Mutating a nanobody against an SMI1 / KNR4 family protein

The target, an SMI1 / KNR4 family protein from Bacteroidota: MKYIVNKIVILLNNNHGVDSKDITVIEERLNAAFPQDYITLLQWSNGGEGYVGQNYISLWKFEDLPALNKEYQIQKYLSEKFLGIGTDGGGICYGFCLDKNYSIFKCSLGDLDINEVVIIAKSTKDFFKKAMMEKL

The starting binder, a nanobody: QLQLVETGGGLVKPGGSLRLSCVVSGFILSDYEMAWVRQAPGKELEWVSDIDQKDGDLYYADSVKGRFTISTDNAKNTLYLQMSSLKPEDTAVYYCAREAKNLPFILEYWGQGTQVTVSS

The site was largely helical. Target lysines K122, K125 and K129 faced acidic binder residues, mostly in the CDR1 and CDR2 loops, while the binder's CDR3 loop lay against a hydrophobic surface that included target W44, F128 and M132. Residues are numbered sequentially along each chain, without an antibody numbering scheme.

All structures and outcomes here were computed, and none was measured. Each mutant was compared with the baseline, meaning the best design up to that point.

Predicted binding after E to D at position 99 remained comparable. The shorter acid still formed a salt bridge with target K129, so either length seemed to serve. The starting design stayed the baseline.

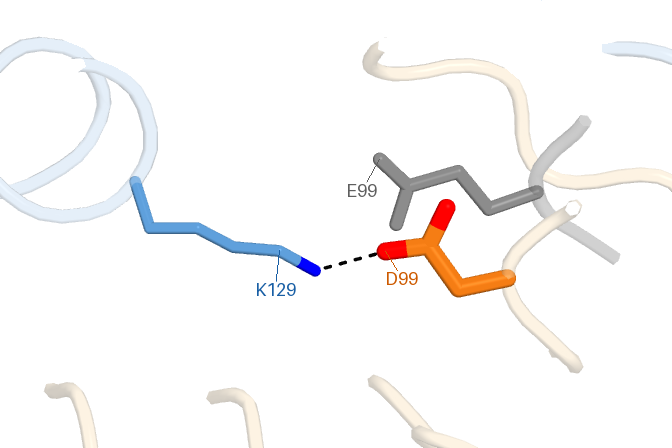
E to D at position 99, with the old side chain gray, the new one orange and target K129 blue. These views use one predicted model apiece and draw its polar contacts as dashes; the discussion ignores those that don't recur across predictions.

The next mutant carried D to Y at position 55 and N to F at position 102; modelled binding diminished. Binder F102 extended a contact with target T40 to Q36 and D37, but Y55 only grazed target K122. Positions 55 and 52 both lost their salt bridges to target K125, which turned to CDR3. Those losses may have outweighed the added packing.

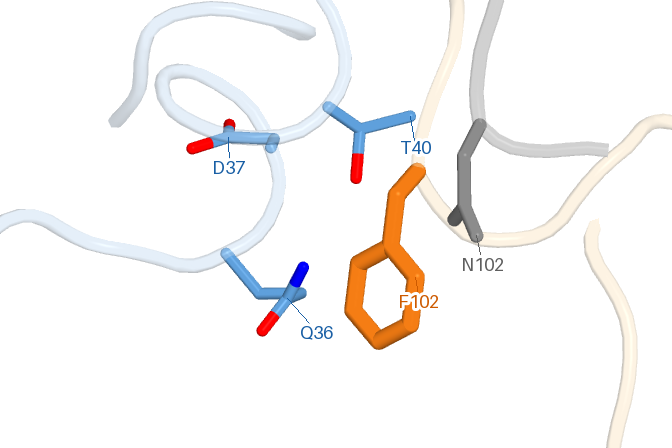
N to F at position 102, with target Q36, D37 and T40.

With I to V at position 106 introduced, predicted affinity held steady. Isoleucine had rested against target I10 and W44, whereas the smaller valine met target K7. The mutation was not kept.

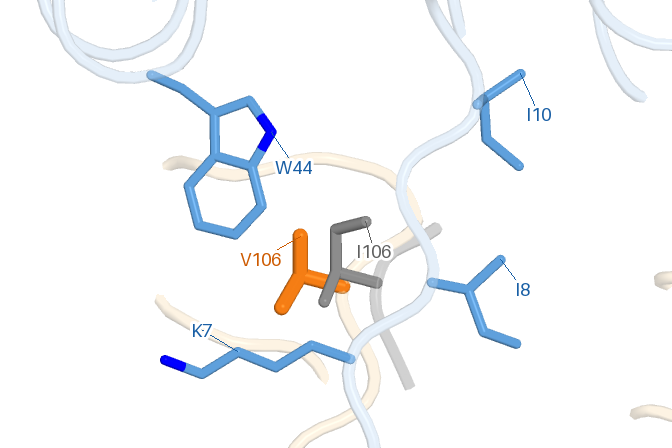
I to V at position 106, with target K7, I10 and W44.

Once the binder acquired F to L at position 105, the complex was expected to be more stable. Leucine gave up target I8 but kept F128, K129 and M132, while binder Y59 and P104 gained contacts with target K130 and K125, respectively. A smaller hydrophobic side chain may have let the surfaces settle together. This mutant became the baseline.

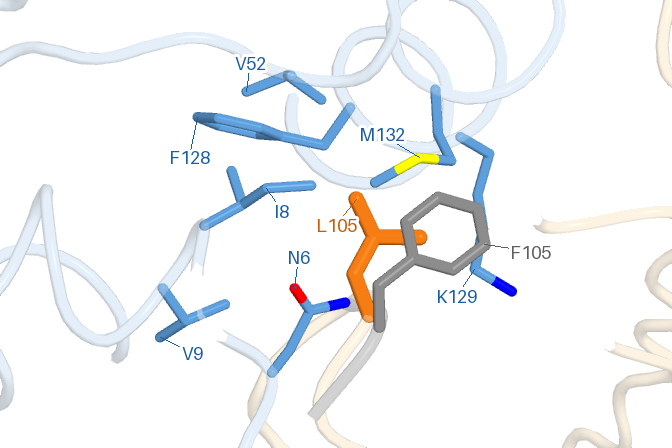
F to L at position 105, with target I8, F128, K129 and M132.

With N to S at position 102 and E to W at position 108, binding was predicted to be poorer. Serine weakened the contact with target T40, and tryptophan, replacing a glutamate with no steady partner, merely brushed target V5 and N6. Binder E99 switched from target K129 to K125, and binder D55 lost its salt bridge.

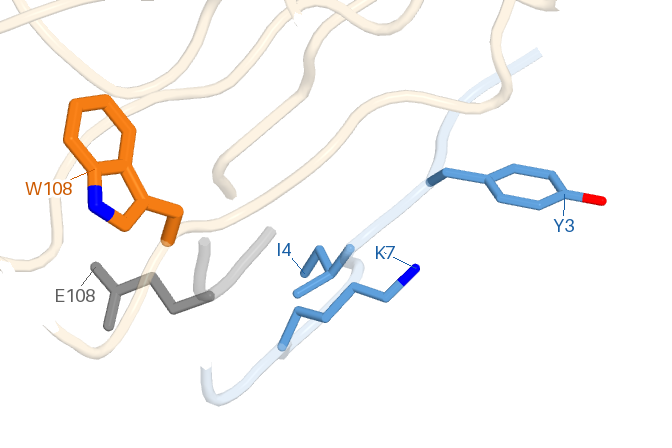
E to W at position 108, with target Y3, I4 and K7.

Computed binding after L to R at position 103 and P to Q at position 104 remained comparable, although the binder shifted. Arginine kept target W44 but lost T40, and glutamine traded packing against target F128 for a hydrogen bond to the backbone of K125. Gains and losses apparently balanced, and the baseline stood.

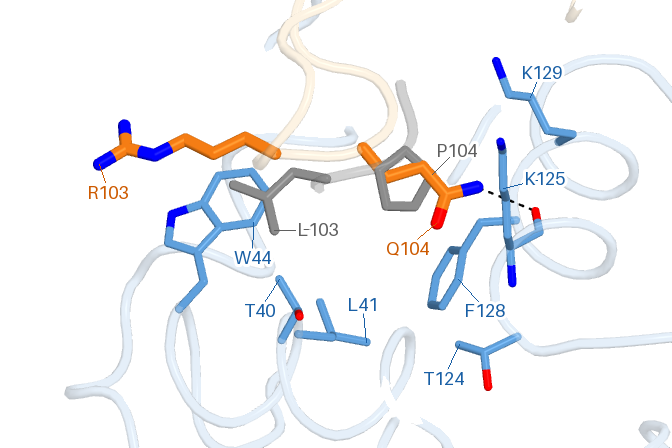
L to R at position 103 and P to Q at position 104, with target T40, W44, K125 and F128.

Another mutant carried Y to N at position 59; predicted binding diminished sharply. Tyrosine had hydrogen-bonded to target D126 and lain against K129, K130 and M133. The mutant could not be placed reliably on the target, so its contacts were unknown, but asparagine was probably too small to replace the ring.

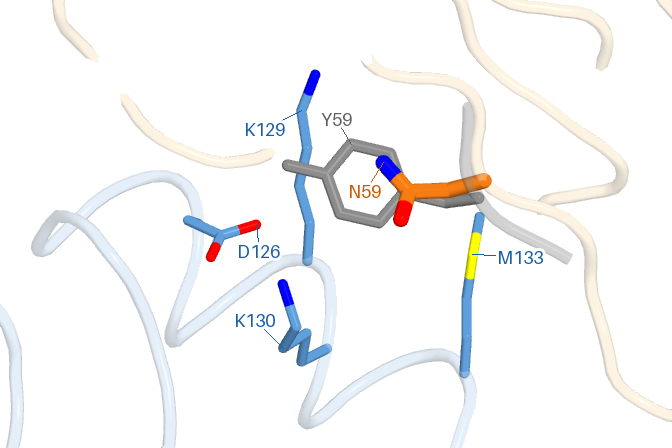
Y to N at position 59, with target D126, K129, K130 and M133.

With L to F at position 105 and L to I at position 107 introduced, modelled affinity fell. Phenylalanine kept target F128 and M132 but lost K129, while position 107 stayed at the edge of contact. The earlier single mutation at 105 made phenylalanine the likelier cause.

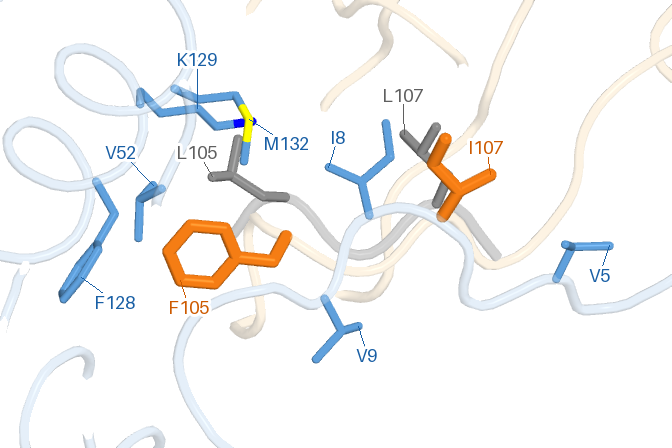
L to F at position 105 and L to I at position 107, with target V5, F128, K129 and M132.

Given L to W at position 107, the complex was expected to be less stable. Leucine had only skimmed target Y3, whereas tryptophan met N6 and made a backbone hydrogen bond with I4. However, binder Y59 lost target K130, and binder D62 lost target M133 and E134. The local gain seemed to carry a greater cost elsewhere.

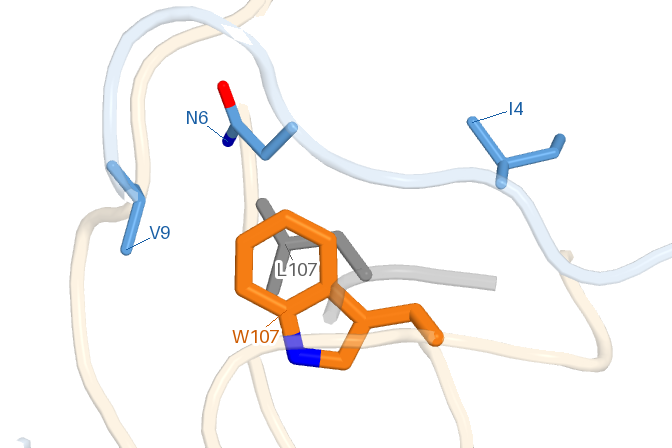
L to W at position 107, with target I4, N6 and V9.

With D to W at position 52, binding was predicted to be poorer. A salt bridge to target K125 gave way to a glancing contact, and binder D55 lost its bridge to the same lysine. A bulky neutral ring appeared to be a poor substitute for a charge partner.

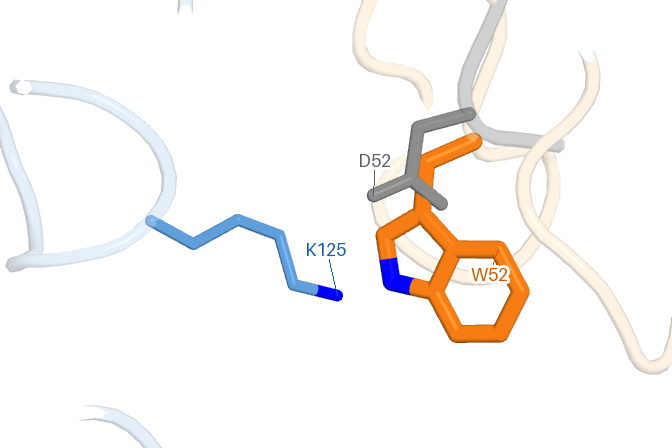
D to W at position 52, with target K125.

Predicted binding after N to E at position 102 and P to F at position 104 improved. Proline had touched target K125 and F128, and phenylalanine added D37, L41 and T124, while binder E102 hardly reached target T40. The ring's broader packing was the plausible cause, though neither mutation was tested alone. Both joined L105 in the baseline.

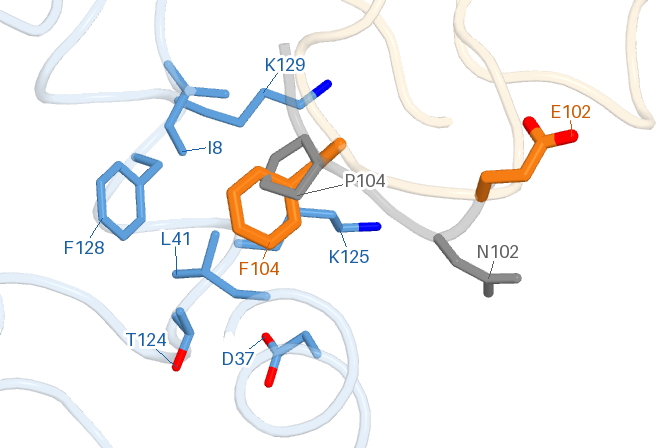
N to E at position 102 and P to F at position 104, with target D37, L41, T124, K125 and F128.

On this baseline, a mutant carried L to F at position 105 alone; computed binding diminished. The ring kept target F128 and reached L41 but left K129 and M132, and binder L103 lost target T40 and L41. Leucine again seemed the better fit.

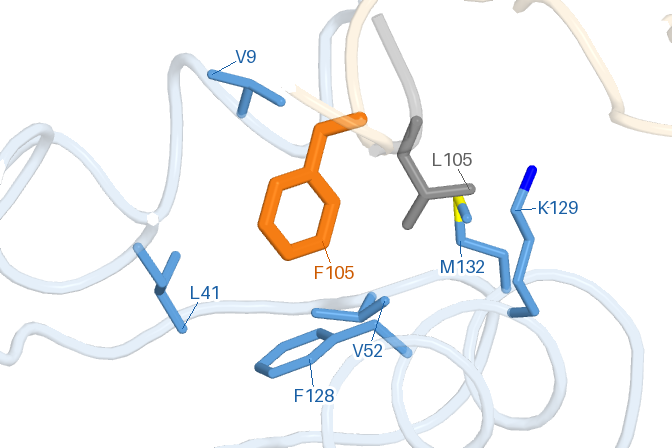
L to F at position 105, with target L41, F128, K129 and M132.

With F to W at position 104 and L to D at position 105 introduced, predicted affinity fell steeply. Tryptophan retained the phenylalanine's contacts and added target I8. Aspartate formed a salt bridge with target K129 but abandoned F128 and M132. Placing a charge against hydrophobic surface was probably costly, although the larger ring could have contributed.

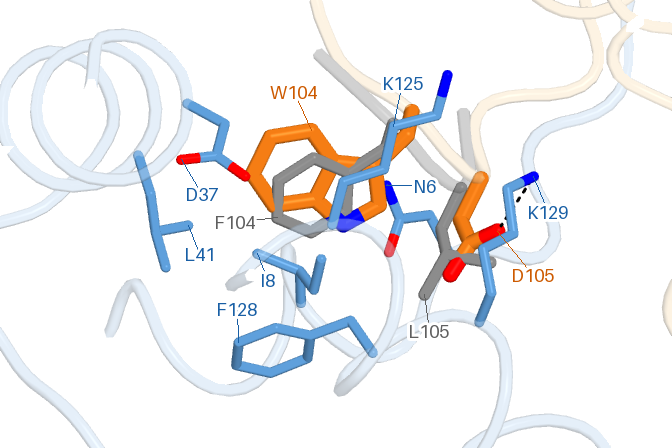
F to W at position 104 and L to D at position 105, with target I8, L41, F128 and K129.

Once the binder acquired L to G at position 103, the complex was expected to be less stable. Leucine had covered target T40, L41 and W44, and glycine, lacking a side chain, left little of that packing. Binder D52 and D55 also lost their salt bridges to target K125.

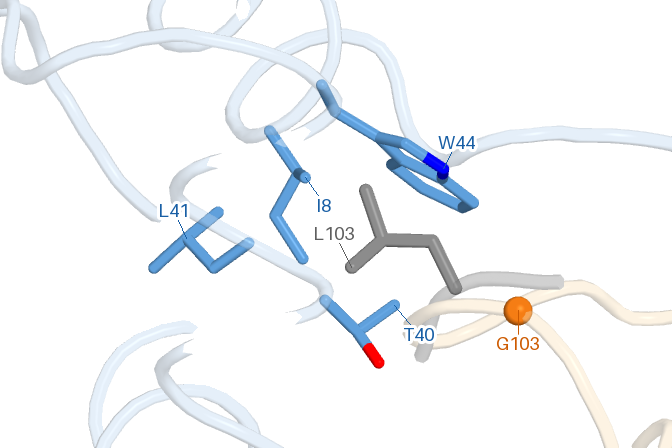
L to G at position 103, with target T40, L41 and W44.

With D to V at position 50, binding was predicted to be comparable. Valine kept target M133 but lost the salt bridge to K129, perhaps tolerably because binder E33 and E99 also served that lysine. The baseline was unchanged.

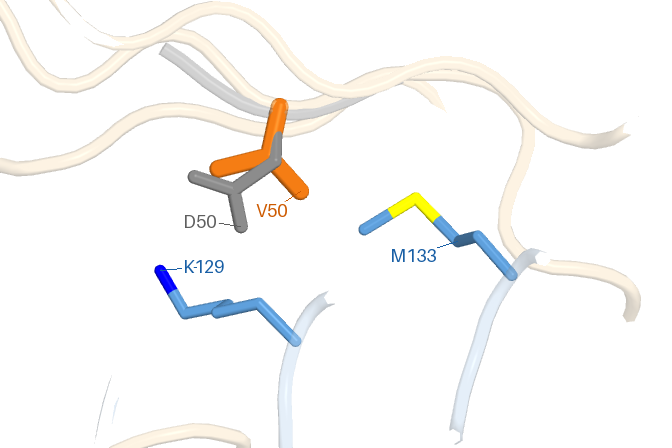
D to V at position 50, with target K129 and M133.

Modelled binding after E to D at position 99 and I to V at position 106 deteriorated. Aspartate preserved the bridge to target K129, but valine lost target I4 and W44 and scarcely reached V9. Each mutation had been neutral in the starting design, so either their combination or the changed loop around them probably mattered.

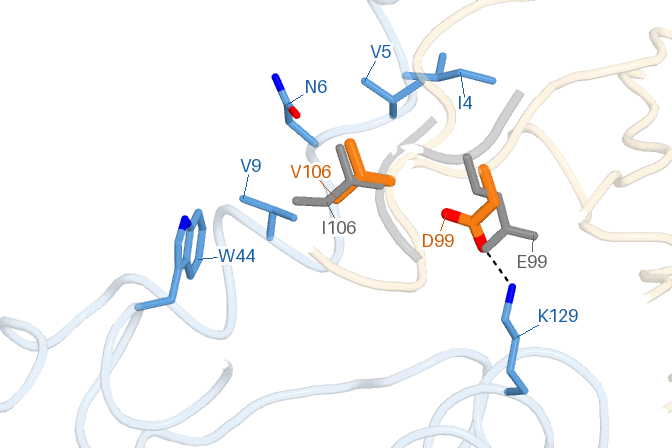
E to D at position 99 and I to V at position 106, with target I4, V9, W44 and K129.

The best design combined N to E at position 102, P to F at position 104 and F to L at position 105, and was predicted to bind far better than the start, with a confidently modelled interface.

Its sequence: QLQLVETGGGLVKPGGSLRLSCVVSGFILSDYEMAWVRQAPGKELEWVSDIDQKDGDLYYADSVKGRFTISTDNAKNTLYLQMSSLKPEDTAVYYCAREAKELFLILEYWGQGTQVTVSS

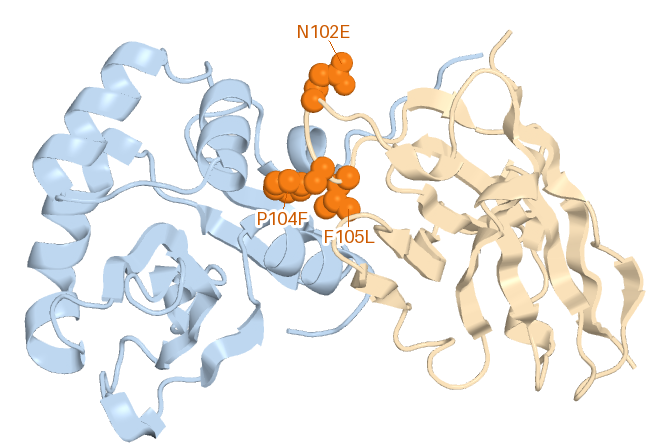
The final complex, with the target pale blue, the binder pale orange and the side chains that differ from the start as orange spheres.

For this target, the predictions favored a hydrophobic CDR3 of the right shape. Leucine suited position 105, against target F128 and M132, better than phenylalanine did. Phenylalanine at 104, introduced alongside E102, spanned target L41 and F128. Position 103 appeared to need a side chain long enough to reach target W44, and isoleucine was the safer choice at 106. Outside CDR3, the predictions favored tyrosine at 59 and acids facing target K125, at 52 and probably 55, while the acid at 50 was dispensable. They argued against trading those K125 partners for aromatic rings, shrinking 59 or 103, placing tryptophan at 107 and, most likely, putting a charge at 105.